# Reading the interface between a nanobody and a PadR family regulator

Target, a bacterial transcriptional regulator of the PadR family: MTVAASRRTELLRGVLDLCLLAVISESPAYGYEMTKRLGDRGLVRVGEGSIYPLLGRLERDGLVETYRARSSNGGPPRKYYRPSQAGRVALAIGLPEWRATRDAVDAVLASARIEGAS

Starting nanobody: QVQLQESGGGLVQAGGSLRLSCAASGRISSSQAMGWFRKAPGKEREFVAAIDGGSGTIYYADSVKGRFAFSRDNAKNTVYLQMNSLKPEDTAVYYCVAQKPPTGDGEYGFFSFYWGQGTQVTVSS

Computed backbone of the complex, before any changes:
Amino acid sequence: MTVAASRRTELLRGVLDLCLLAVISESPAYGYEMTKRLGDRGLVRVGEGSIYPLLGRLERDGLVETYRARSSNGGPPRKYYRPSQAGRVALAIGLPEWRATRDAVDAVLASARIEGAS
Amino acid sequence: QVQLQESGGGLVQAGGSLRLSCAASGRISSSQAMGWFRKAPGKEREFVAAIDGGSGTIYYADSVKGRFAFSRDNAKNTVYLQMNSLKPEDTAVYYCVAQKPPTGDGEYGFFSFYWGQGTQVTVSS
């Protein structure tokens, strides 16, 4: 059970869709490329199985568009994702909200008392 | 739980106007984003307009800029979409949306929305 989920993975569940939109806003990507770009920024252990349910919801709700193309590495055509206009608006709204949330959580956590935690 | 109720749809001649309303029956903070999407037969769901609750910035799809005007009544948790110079291609079911707060419901992510039931707008040529 310790390998199936990590605390970090559970914390990311609520924000991973924002991360995915941010990644594909840089350039369109397919699933593996997204996991690689996330990992390059320190978000390791985010595998393709973790992101496809989110991509499905984003596509259903009209925040991403898809098309098929071959990657630069060749191989079979892949399903590429890019932000729709709604996705770009959602990202523009969501980034300041995330920063405010991050700062609020950090402010609360900065006051924590840890004396006697031995 | 929040429920969104759209109204003001109907049949209108090309060049005409309609005003859509969306009232929320529950707690929606003025800081939560709200907006409008539309779905026409044979087309994917399309963004129309939205407001960033924090900054108050209003965004429009390119296809409606200059013709549609979004507004919000802060006192009533109600948003409006004034639709002018309507074209047959504006025919769609129009949906009101509001940002859900992040809560533990499995389908929640940062981009989770409450959706209204939709109101039909039909523009005849």

The target site is mostly helical. Its nonpolar surface includes Val15, Leu18, Leu21, Leu58 and Leu63 and continues along Ala86, Val89, Ala90 and Ile93, with charges at Asp17, Arg57, Arg60, Asp61 and Glu97. The nanobody meets it with its CDR3 and CDR2 loops and part of its framework.

Residues are numbered sequentially along each chain, not by an antibody scheme. Every mutation is in the nanobody and is made on the current lead, initially the starting sequence. All structures and outcomes here are computed predictions, not laboratory measurements.

## CDR1, CDR2 and the CDR3 phenylalanines

The first design is Ala33Gly + Asp52Arg + Tyr59Glu + Phe110Met. Ala33 grazes target Ile93, Asp52 rests against it, and Tyr59 covers target Val89, Ala92 and Ile93. Phe110 lies among target Val15, Leu18, Gly94, Glu97 and Trp98, while its backbone hydrogen-bonds to target Gly14 and Asp17. The design ranks far lower and has no reliable pose. Removing two aromatic rings from nonpolar surface is a plausible cause, though no mutation can be singled out.

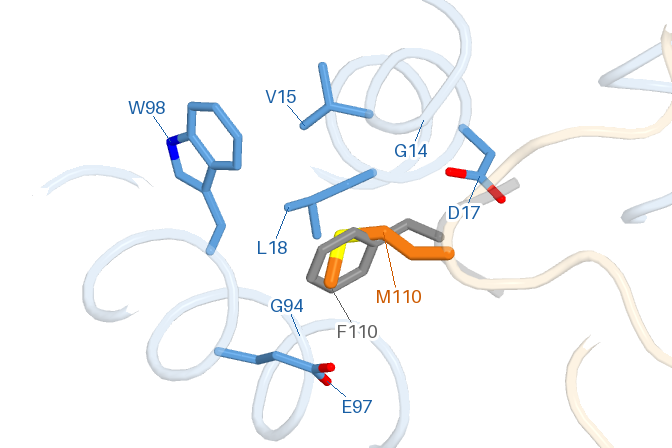
Phe110Met, with the old side chain gray, the new one orange and target residues, including Val15, Leu18 and Trp98, blue. Here and below, any dashes link polar atoms that lie close in one sampled model; the text counts only contacts that most of the models share.

Ala33Leu + Ile51Val changes a CDR1 and a CDR2 residue that both brush target Ile93. The result is a poorer predicted binder. Its placement is uncertain, so crowding by the larger leucine is only a guess.

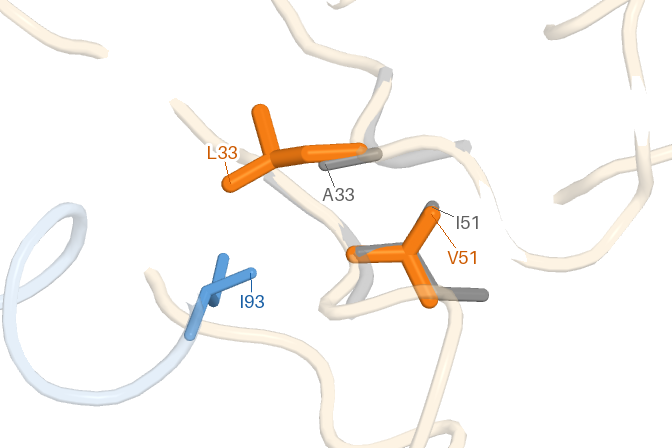
Ala33Leu + Ile51Val beside target Ile93, overlaid on the earlier design's pose.

In CDR3, Tyr108Val + Phe110Arg + Phe111Leu + Ser112Arg replaces both phenylalanines and two residues that skim target Arg57. Phe111 nestles among target Asp17, Leu18, Leu21, Leu58, Leu63 and Ala90, its backbone hydrogen-bonding to target Asp17 and Arg57. The modelled interface deteriorates sharply, leaving no dependable pose. Arginine probably suits the largely nonpolar surroundings of position 110 poorly, and the other mutations may add to the cost.

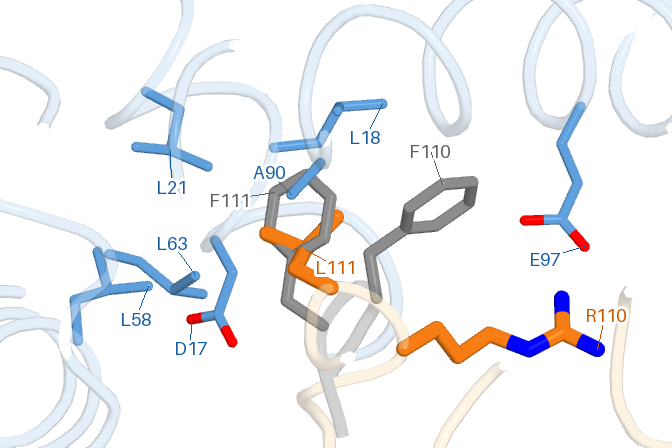
Phe111Leu and Phe110Arg with target Asp17, Leu18, Leu21, Leu58, Leu63, Ala90 and Glu97.

Gly109Val + Phe110Ile puts branched side chains in place of the ring on target Val15 and a glycine lightly touching target Gly14, Asp17 and Arg57. This design ranks far lower and cannot be placed with confidence. Both new residues branch close to the backbone, which may disturb the loop shape behind its hydrogen bonds.

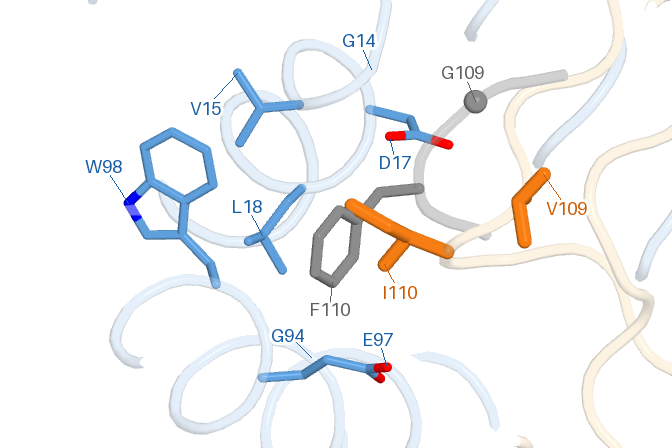
Gly109Val + Phe110Ile near target Gly14, Val15, Asp17 and Leu18.

In CDR2, Ala50Val + Asp52Leu alters a glancing contact with target Val89 and a closer one with target Ile93. It is a much poorer predicted binder, with no settled pose. Nonpolar side chains look well matched to this helix, but there may be too little room for these two.

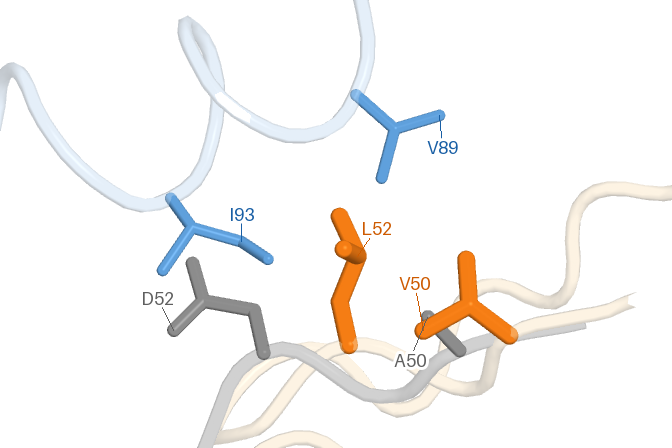
Ala50Val + Asp52Leu facing target Val89 and Ile93.

Asp52Ser + Phe110Tyr shortens the residue on target Ile93 and adds a hydroxyl to the ring beside target Leu18. The design ranks lower, and its contacts cannot be read reliably. The drop is milder than in the earlier designs that mutate Phe110, perhaps because a ring survives, although the accompanying mutations differ.

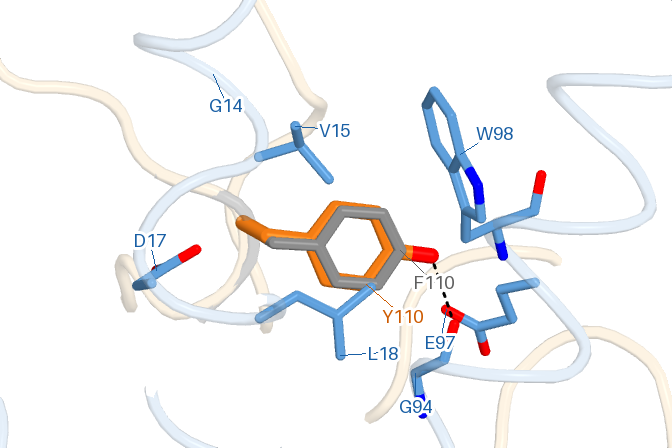
Phe110Tyr among target Val15, Leu18, Gly94, Glu97 and Trp98.

Phe110Asp + Phe111Lys exchanges the rings that share target Leu18 for opposite charges. The modelled interface deteriorates greatly, and no clear pose emerges. Burying a charge means stripping away its water, a cost these nonpolar surfaces are unlikely to repay.

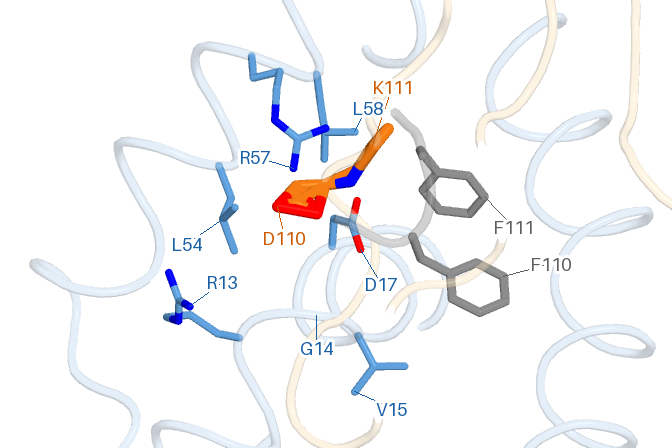
Phe110Asp + Phe111Lys overlaid on the earlier design's pose, near target Val15, Asp17, Arg57 and Leu58.

## Along CDR3 and its neighbours

Gly104Leu + Tyr108Gly changes a glycine with no lasting target contact and a tyrosine that just reaches target Arg13 and Arg57. The design ranks higher and becomes the current lead. Leu104 finds no steady partner, and Gly108 only grazes target Arg57. Elsewhere, the backbone of nanobody Asp62 gains a hydrogen bond to target Gln85, while Phe111 loses touch with target Leu58. These contacts do not clearly explain the gain; a change in preferred loop shape might.

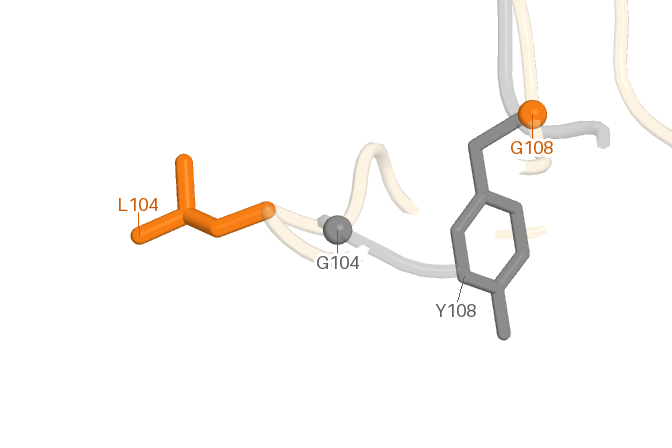
Gly104Leu + Tyr108Gly, with no target residue near enough to draw.

Asp52Trp + Tyr59Leu + Phe110Ile + Phe111Arg alters the CDR2 contacts with target Val89 and Ile93, along with both rings around target Leu18. It is a far poorer predicted binder, lacking a trustworthy pose. Arginine among the target's leucines is one likely liability of several.

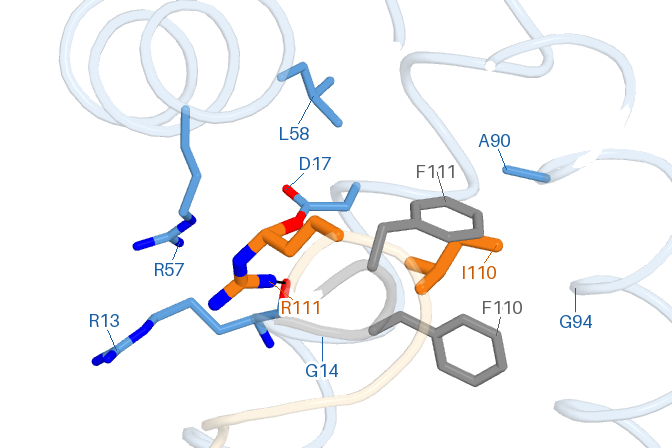
Phe111Arg and Phe110Ile near target Asp17, Arg57, Leu58, Ala90 and Gly94.

Phe110Ala, on its own, removes the ring lying against target Val15, Leu18, Gly94, Glu97 and Trp98. The design ranks far lower, with no convincing placement. Alanine could in principle form the same backbone hydrogen bonds, so the ring's packing appears necessary to hold this segment on the target.

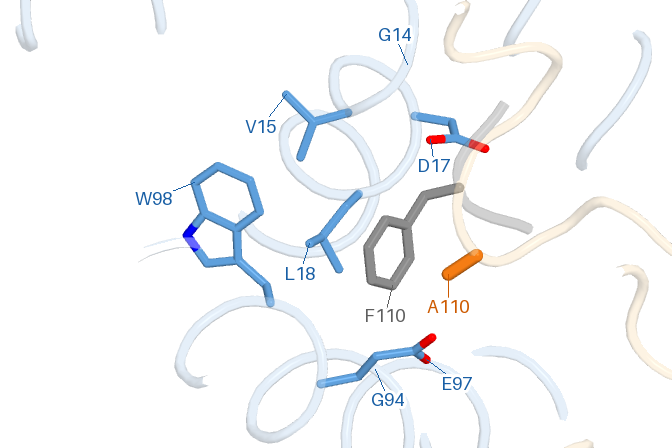
Phe110Ala overlaid on the earlier design's pose, with target Val15, Leu18, Glu97 and Trp98.

Next comes Gln99Thr + Gly106Asp + Gly108Leu + Phe111Ile. Gln99 hydrogen-bonds to target Glu97, the glycines skim target Arg13 and Arg57 respectively, and Phe111 occupies the leucine-lined pocket. The modelled interface deteriorates severely and the pose becomes uncertain. Isoleucine may fill the pocket less well than a flat ring, but the other mutations could also contribute.

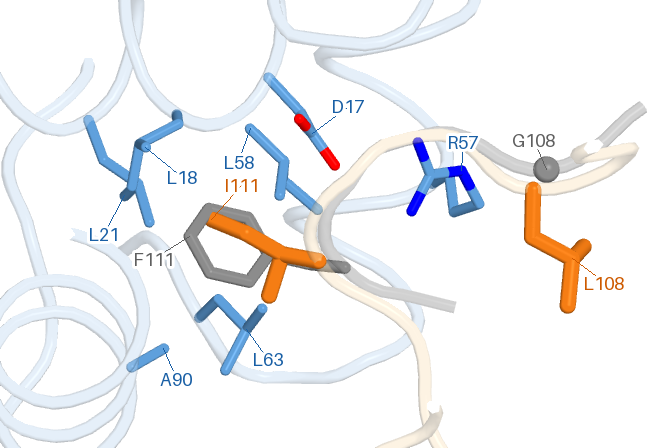
Phe111Ile and Gly108Leu with target Leu18, Leu21, Arg57, Leu63 and Ala90.

Gly54Arg + Pro102Phe + Gly106Ala + Glu107Asp involves residues with little hold on the target. Gly106 brushes target Arg13, and the rest have no steady contact, including Glu107, which began with a salt bridge to target Arg60. This is a better predicted binder, and all four mutations carry forward. Arg54 hydrogen-bonds to the backbone of target Pro96, Phe102 settles against target Gly14 and Val15, and Ala106 and Asp107 have no stable partners.

Nanobody Phe111 also regains target Leu58 and Phe113 reaches target Asp61, while the hydrogen bonds from nanobody Asp62 and Gln99 disappear. The added packing plausibly helps, but the credit belongs to the set.

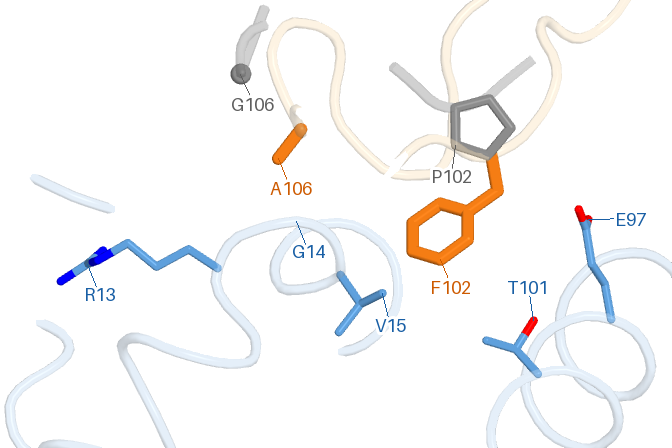
Pro102Phe and Gly106Ala near target Arg13, Gly14, Val15, Glu97 and Thr101.

## CDR1 beside target Ile93

Ala33Pro changes a residue that now rests on target Ile93. The modelled interface improves, making this design the current lead. Pro33 touches the same residue, so no new partner accounts for the gain. Compact, rigid proline may steady the loop or fit more snugly, in keeping with the lower rank of the designs carrying flexible glycine or bulky leucine here.

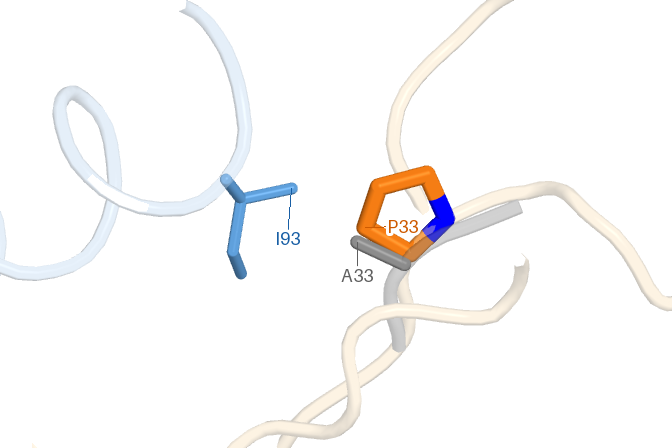
Ala33Pro beside target Ile93.

## The leucine-lined pocket and its rim

Phe111Leu, alone this time, replaces the ring contacting target Asp17, Leu18, Leu21, Leu58, Leu63 and Ala90. The design ranks far lower. Leu111 keeps all those partners except Ala90, and its backbone hydrogen-bonds to target Arg57 as well as Asp17. Nanobody Phe113 loses target Asp61, while Phe102 and Phe110 pick up target Gly14 and Trp98 respectively. Such modest shifts hardly explain so large a fall, suggesting that leucine touches the pocket walls without filling the space as phenylalanine does.

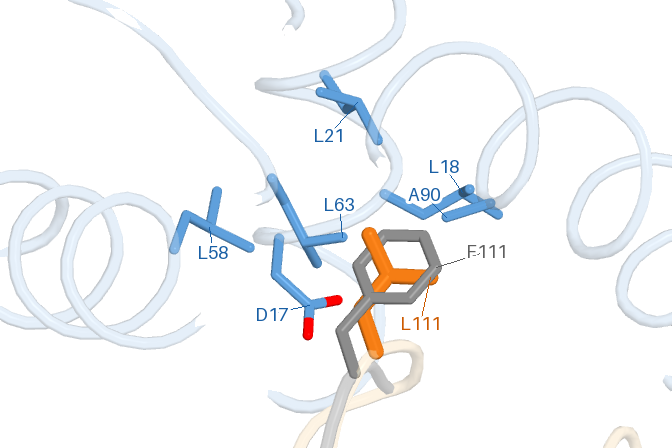
Phe111Leu among target Asp17, Leu18, Leu21, Leu58, Leu63 and Ala90.

Phe102His + Asp105Asn + Gly109Thr + Phe110Ser changes both rings on target Val15, an aspartate with no steady contact, and the glycine grazing target Gly14 and Asp17. A much poorer predicted binder results, without a well-defined pose. Given the outcome of Phe110Ala, losing that ring could be sufficient cause.

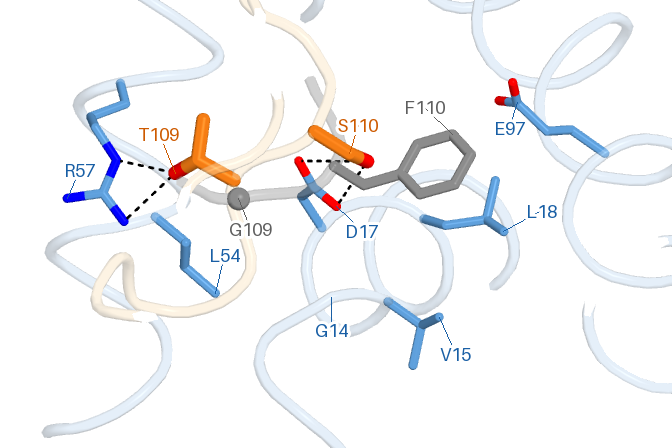
Phe110Ser and Gly109Thr near target Gly14, Val15, Asp17, Leu18 and Arg57.

Arg54His + Gly109Lys replaces an arginine that now only skims target Glu97 and the same glycine beside target Gly14 and Asp17. The modelled interface deteriorates. His54 has no lasting contact, and Lys109 lies against target Arg57. Repulsion between these positive charges is a likely contributor, though the loss of Arg54 may also matter.

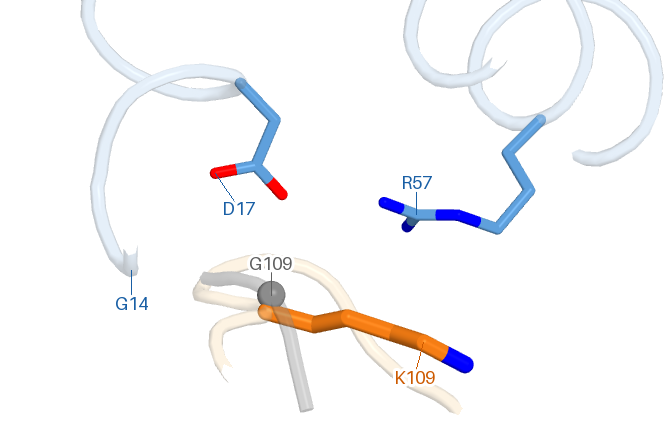
Gly109Lys with target Gly14, Asp17 and Arg57.

## The whole interface

The best design overall carries Ala33Pro + Gly54Arg + Pro102Phe + Gly104Leu + Gly106Ala + Glu107Asp + Tyr108Gly. It ranks far higher than the start, and its interface is predicted with moderate confidence.

Final nanobody: QVQLQESGGGLVQAGGSLRLSCAASGRISSSQPMGWFRKAPGKEREFVAAIDGRSGTIYYADSVKGRFAFSRDNAKNTVYLQMNSLKPEDTAVYYCVAQKPFTLDADGGFFSFYWGQGTQVTVSS

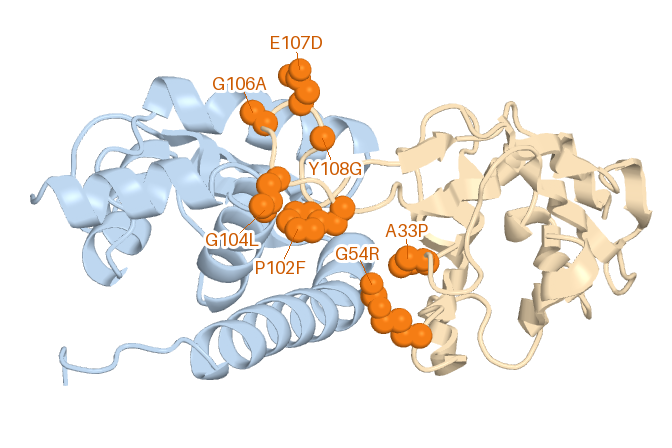
The final complex, with the target pale blue, the nanobody pale orange and side chains that differ from the start as orange spheres.

Above all, the predictions favor phenylalanine at nanobody positions 110 and 111, one against target Val15 and Leu18 and the other in the leucine-lined pocket. Backbone hydrogen bonds accompany them, from Leu104 and Phe110 to target Gly14 and from both phenylalanines to target Asp17.

Around this core, the favored design has compact Pro33 and Asp52 on target Ile93, and aromatic Phe37, Phe47 and Tyr59 along the same target helix. Phe102 covers target Val15, while Phe113 and Trp115 meet target Asp61. Of these surrounding residues, only Pro33 is tested alone.

The predictions argue against shrinking either central ring, even to nonpolar leucine at 111. With less certainty, because the mutations come in groups, they also disfavor charged or polar replacements for those rings, bulky residues at 33, 50 and 52, and replacing Gly109, including with a positive charge beside target Arg57.